Reading a mixed greasy and charged surface: a minibinder against a DUF370 domain-containing protein from Clostridium

The difficulty with this site is that it asks for two kinds of chemistry at once. The target offers a patch of nonpolar side chains on its strands and an adjoining helix, but that patch is bordered by arginines and lysines, with a few acidic residues mixed in. A binder has to cover the greasy part without stranding its own polar groups, and it has to put the right charge beside each charged neighbor. The binder here was an 86-residue minibinder that met the target mostly through two helices.

Target, DUF370 domain-containing protein (possibly one domain of it): MNKLINVGYENTVNMEKVISITNAKSSPTRRMIQRAKEKDLLVDATEGKKTVTAIVMESGHVILSAVRIETLKKRIG
Starting binder: DDDDDDDDAAAERAFAFMTSLVRELRRRLKRGKHTLRLPRLPPKGSPEAEVLEMLKSSAAFLGLKRFEIRPLPGGAYTVRAELPPR

The binding calls below come from scoring the interfaces of predicted structures, so poses and outcomes alike were computed, not measured.

In the starting model, the binder's first helix set Phe15, Met18 and Val22 against the nonpolar patch, which includes target Ile19, Met32 and Val56, while Glu12 paired with target Arg35 and Lys39. The second helix contributed Glu50, Met54 and Leu62. This was the first reference, and each design was compared with the best one so far.

The first design put leucine in place of Met54, on the second helix. Once this was made, the predicted interaction with the target was preserved as in the reference. Met54 had rested against target Thr22 and Pro28, and leucine did the same. Trading one flexible nonpolar side chain for another of similar size probably changed too little to matter. The reference stayed as it was.

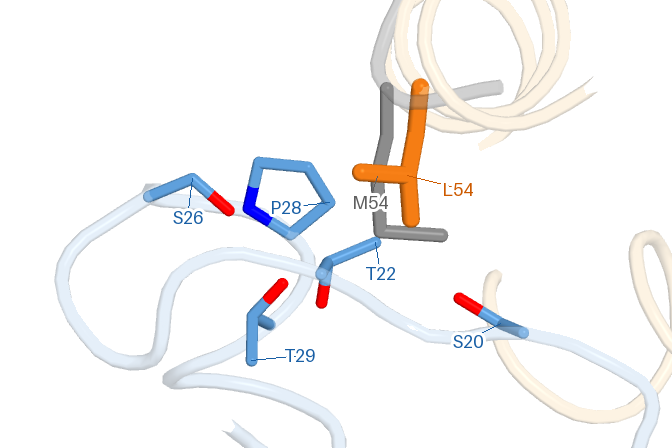
Close-up of leucine in place of Met54, with the old side chain gray, the new one orange and target Ser20, Thr22, Ser26, Pro28 and Thr29 blue. Each close-up shows one of several predicted models, with close polar atoms joined by dashes; the discussion ignores those that don't recur across predictions.

The next design put tyrosine in place of Val51, also on the second helix. With this mutation on the binder, predicted binding was flat against the reference. Val51 had only grazed target Met32, whereas tyrosine lay against both Pro28 and Met32. The larger aromatic ring found more surface, but binder Met18 lost its contact with target Val56, which may have offset the gain. The reference was kept.

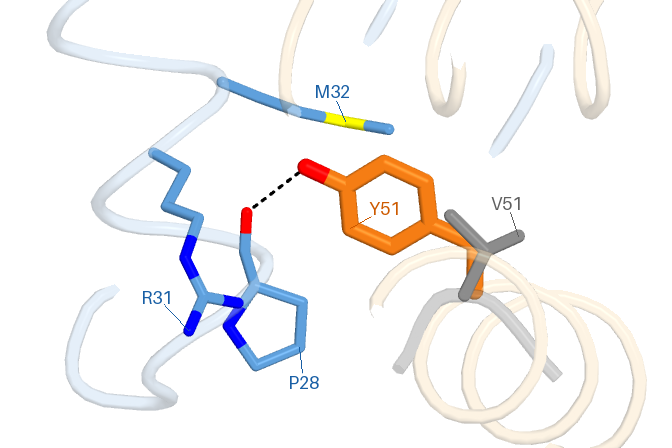
Close-up of tyrosine in place of Val51, with target Pro28, Arg31 and Met32.

Two mutations came together in the following design: glutamine in place of Glu50 and threonine in place of Ala60. For the binder in complex with the target, this double variant was predicted to be affinity-neutral. Glu50 had formed a salt bridge with target Arg31; glutamine kept a hydrogen bond to it and stayed against Pro28. Ala60 had been only marginally near Lys73, and threonine held no lasting contact. The retained hydrogen bond may have made up for the lost charge pairing. Neither mutation was carried forward.

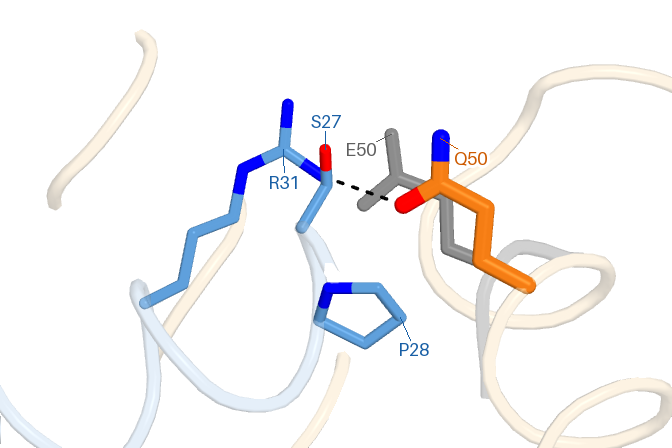
Close-up of glutamine in place of Glu50, with target Ser27, Pro28 and Arg31.

Glutamine in place of Glu50 was then tested alone. Its modelled effect on target engagement was comparable to the reference. The hydrogen bond to target Arg31 and the contact with Pro28 appeared again, so the swap looked tolerable without any help from position 60. As an inference, a polar side chain that could still reach the arginine was enough here. The reference still had Glu50.

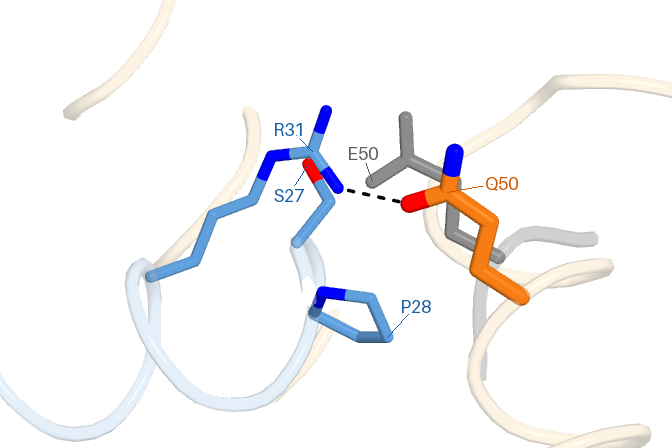
Close-up of glutamine in place of Glu50 on its own, with target Ser27, Pro28 and Arg31.

Another design placed tyrosine at Leu62, near the end of the second helix. Once this was made, the predicted interaction was preserved at the level of the reference. Leucine had sat against target Ile21, while tyrosine lay against Ile19 and Ser20 instead. The ring probably exchanged one piece of mostly nonpolar surface for another. The reference did not change.

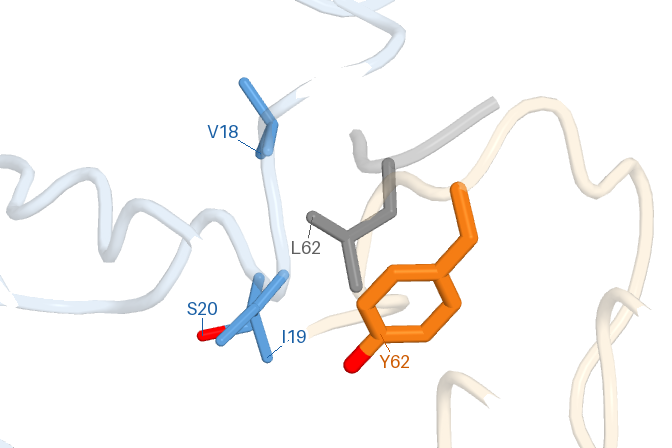
Close-up of tyrosine in place of Leu62, with the old binder laid onto the new pose and target Val18, Ile19 and Ser20 drawn.

The design after that carried glutamine in place of Phe15, in the middle of the first helix. With this mutation on the binder, predicted binding was flat against the reference. That is surprising, because phenylalanine had covered target Met32, Arg35, Val56 and Gly60, and glutamine only brushed three of them. Binder Leu62 did pick up target Ile19, but the contacts don't really explain why so much lost burial cost nothing. Phe15 stayed in the reference.

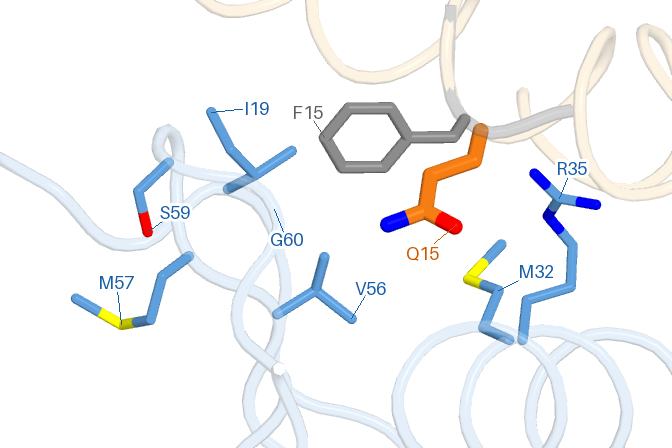
Close-up of glutamine in place of Phe15, with target Ile19, Met32, Arg35, Val56, Met57, Ser59 and Gly60.

Lysine in place of Arg26, toward the end of the first helix, came next. For the binder in complex with the target, this variant was predicted to be affinity-neutral. Arg26 had made a hydrogen bond to the backbone of target Val18; lysine lost it and came only loosely near Glu16. Lysine does keep the positive charge and much of the length, which may be why the loss went unpunished. Arg26 was retained.

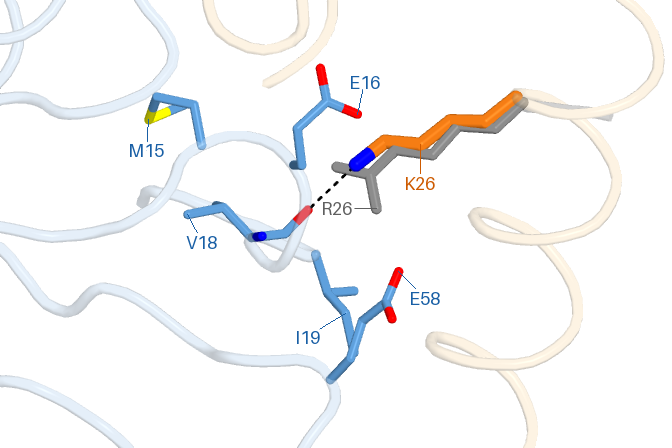
Close-up of lysine in place of Arg26, with target Met15, Glu16, Val18, Ile19 and Glu58.

A further design put leucine in place of Phe61, on the second helix. Its modelled effect on target engagement was improved relative to the reference. Phenylalanine had hardly met target Ile21, while leucine settled against Ile21, Lys73 and Ile76. Elsewhere, binder Arg26 gained hydrogen bonds to the backbone of Met15 and Glu16, and binder Ser58 gained one to the backbone of Ile21. The smaller nonpolar side chain probably suited this spot better than the bulky ring. The reference now carried Leu61.

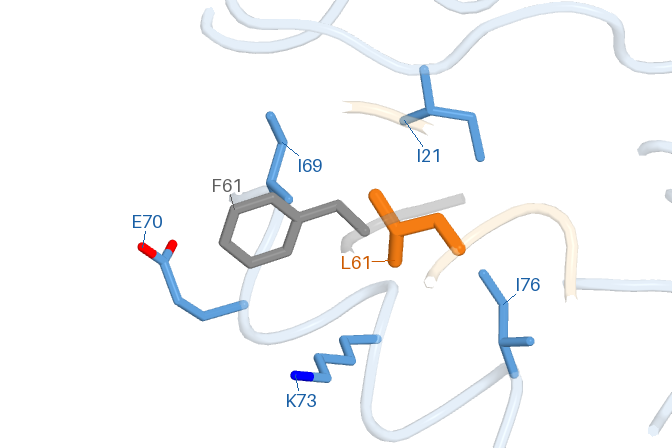
Close-up of leucine in place of Phe61, with target Ile21, Ile69, Glu70, Lys73 and Ile76.

On that background, one design combined glutamine in place of Asp7 with isoleucine in place of Ser58. Once both were made, the predicted interaction was severely undermined, and the model no longer settled on a clear placement. Asp7 had paired with target Arg31, and Ser58 had touched Ser20 and hydrogen-bonded to the backbone of Ile21. Isoleucine cannot make that hydrogen bond and glutamine carries no charge, so either loss may have contributed; the pair doesn't say which. Both were dropped.

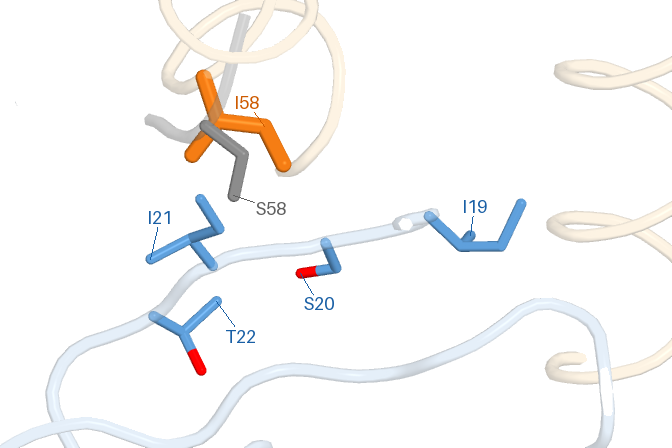
Close-up of isoleucine in place of Ser58, with target Ile19, Ser20, Ile21 and Thr22.

Valine in place of Thr19, on the first helix, was the next mutation. With it on the binder, predicted binding was up against the reference. Threonine had made only slight contact with target Ile19 and Glu58, whereas valine lay firmly against Ile19. Swapping a hydroxyl for a methyl group beside a nonpolar side chain is a likely reason. The reference now had Val19 as well as Leu61.

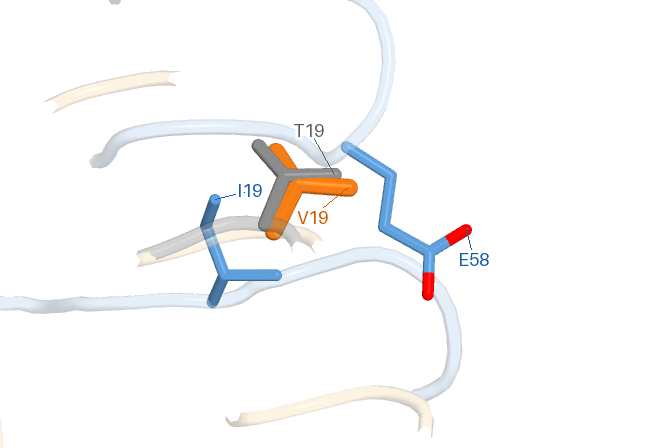
Close-up of valine in place of Thr19, with target Ile19 and Glu58.

Arginine in place of Glu12 followed, on the first helix. For the binder in complex with the target, this variant was predicted to be strongly affinity-reducing. Glu12 had formed salt bridges with target Arg35 and Lys39; the new arginine sat near Arg35 with the same charge. Attraction turned into repulsion is the plain inference, and new contacts made by Phe15 and Met18 did not rescue it. Glu12 stayed.

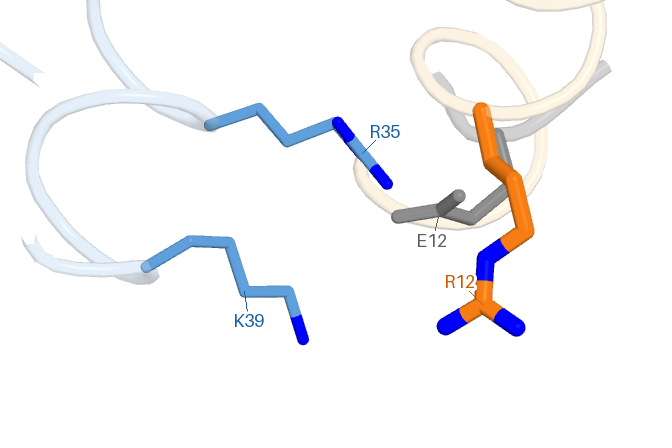
Close-up of arginine in place of Glu12, with target Arg35 and Lys39.

Another double design had glutamate in place of Ser57 and alanine in place of Leu62. Its modelled effect on target engagement was greatly reduced relative to the reference. Leu62 had covered target Val18 and Ile19, while the alanine ended up against Lys73. Residue 57 had little contact before or after. The lost nonpolar bulk at 62 may have mattered, but the two mutations were never separated. The reference was unchanged.

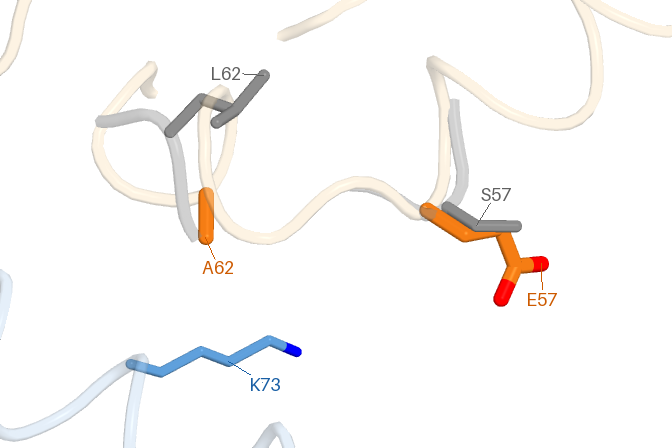
Close-up of alanine in place of Leu62 and glutamate in place of Ser57, with the old binder laid onto the new pose and target Lys73 drawn.

Glycine in place of Phe15 was then paired with glutamine in place of Met54. Once both were made, the predicted interaction was badly undermined, with no dependable placement left. Phe15 had covered target Met32, Arg35 and Gly60, and Met54 had covered Pro28 and Met32. Removing nonpolar surface from both helices at once is a reasonable explanation, though the blame can't be divided. Neither was kept.

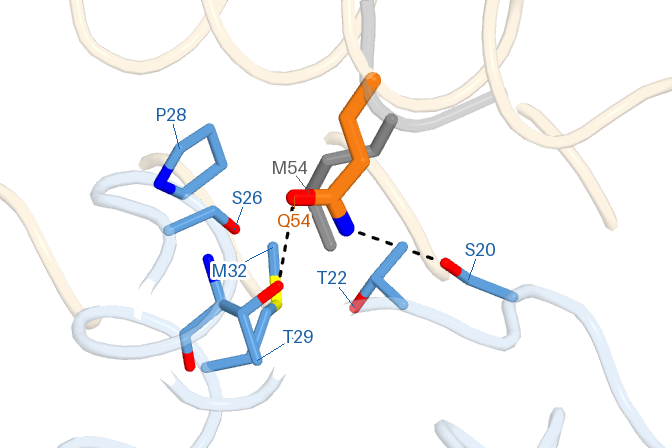
Close-up of glutamine in place of Met54, with target Ser20, Thr22, Ser26, Pro28, Thr29 and Met32.

Position 15 came up again with tryptophan in place of Phe15, alongside alanine in place of Ser57. With both on the binder, predicted binding was down against the reference. Tryptophan touched the same three target residues as phenylalanine, and Ser57 had little contact to lose. Binder Arg26 did lose its salt bridge with target Glu58, but the contacts don't show which mutation was responsible. The reference kept Phe15 and Ser57.

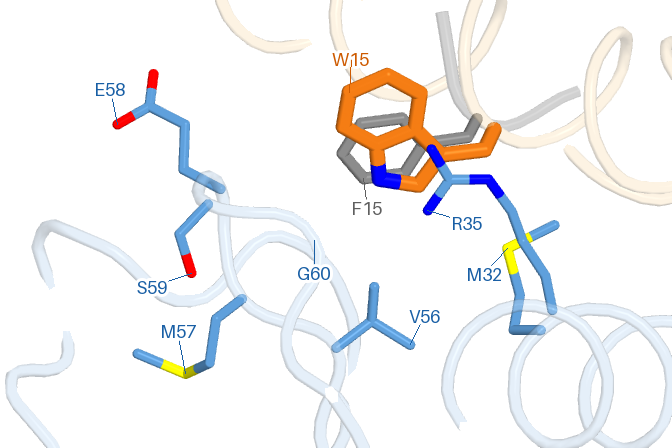
Close-up of tryptophan in place of Phe15, with target Met32, Arg35, Val56, Met57, Glu58, Ser59 and Gly60.

The following design put asparagine in place of Arg26. For the binder in complex with the target, this variant was predicted to be strongly affinity-reducing, and the pose was no longer reliable. By now Arg26 hydrogen-bonded to the backbone of target Met15, Glu16 and Val18 and paired with Glu58. Asparagine is shorter and uncharged, so it probably could not replace that set, whereas the earlier lysine had at least kept length and charge. Arg26 remained.

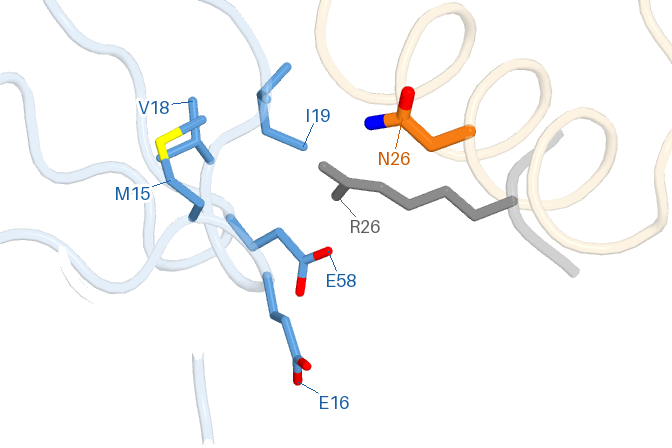
Close-up of asparagine in place of Arg26, with target Met15, Glu16, Val18, Ile19 and Glu58.

One more double design combined alanine in place of Val51 with phenylalanine in place of Leu55, both on the second helix. Its modelled effect on target engagement was improved relative to the reference. Neither position explains this directly: residue 51 had no lasting contact before or after, and residue 55 only skimmed target Ile19 both times. The change showed up on the first helix, where Phe15 gained Ile19 and Val56. The effect may be indirect, and credit can't be split. Both mutations joined the reference.

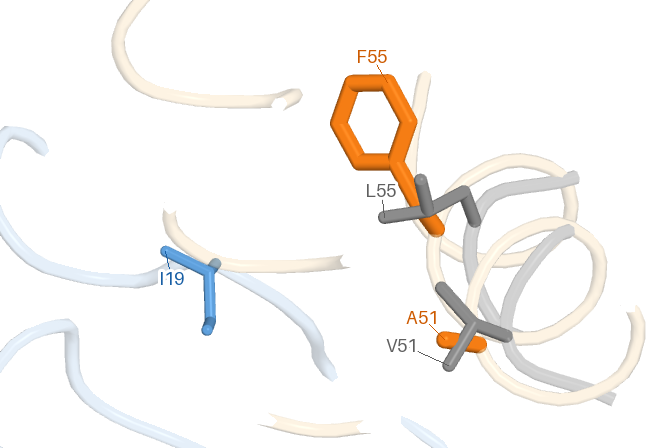
Close-up of phenylalanine in place of Leu55 and alanine in place of Val51, with target Ile19.

Arginine in place of Val19 was tried on this version. Once it was made, the predicted interaction was preserved as in the reference. Valine had rested against target Glu58; arginine did too, and added a hydrogen bond to its backbone. Binder Arg26, however, lost its salt bridge with Glu58, which may have cancelled the benefit. Val19 stayed.

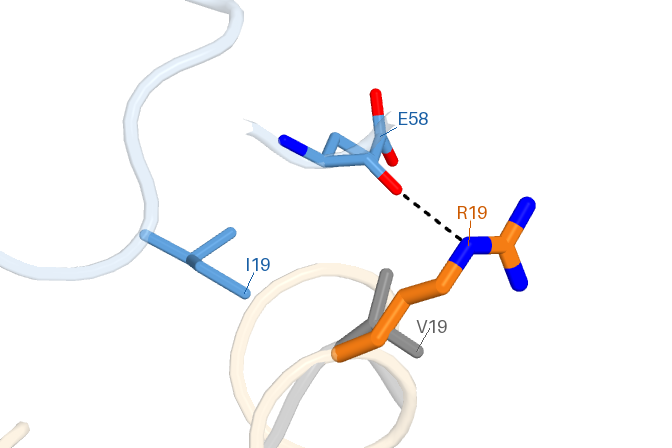
Close-up of arginine in place of Val19, with target Ile19 and Glu58.

That left the overall best as the starting binder with four mutations: Leu61, Val19, Ala51 and Phe55. It was predicted to bind far better than the start.

Final binder: DDDDDDDDAAAERAFAFMVSLVRELRRRLKRGKHTLRLPRLPPKGSPEAEALEMFKSSAALLGLKRFEIRPLPGGAYTVRAELPPR

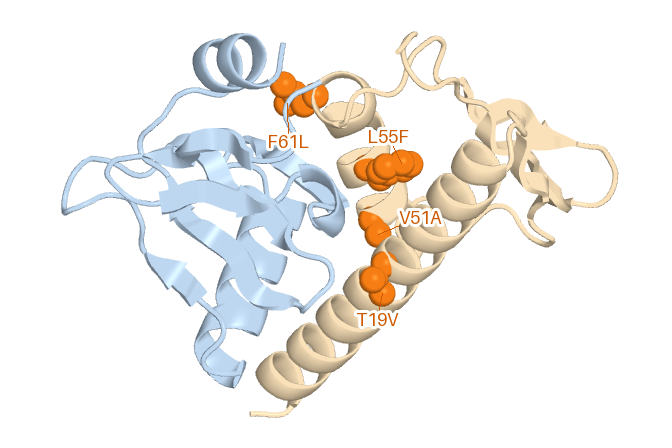
The whole final complex, with the target pale blue, the binder pale orange and the side chains that differ from the start shown as orange spheres.

As for what this target wants, the predictions favor nonpolar side chains on both helices. Leucine at 61 suited target Ile21, Ile69, Lys73 and Ile76 better than phenylalanine did, and valine at 19 beat threonine, with arginine on a par with valine. Phe15 is worth keeping, with some doubt: glutamine was neutral there early on, while tryptophan and glycine failed only in company. Positions 54 and 62 accepted other sizable nonpolar or aromatic side chains; glutamine and alanine there appeared only in failing pairs.

Charge needs the same care. The predictions favor an acid at 12, facing Arg35 and Lys39, and clearly disfavor a positive charge there. At 50, glutamate or glutamine served against Arg31. Position 26 wants a long, positively charged side chain, ideally arginine, for the exposed backbone and Glu58. Ser58 is a sensible one to leave alone, since its hydrogen bond disappeared in a failing pair. Alanine at 51 with phenylalanine at 55 is best treated as a unit until each is tested alone.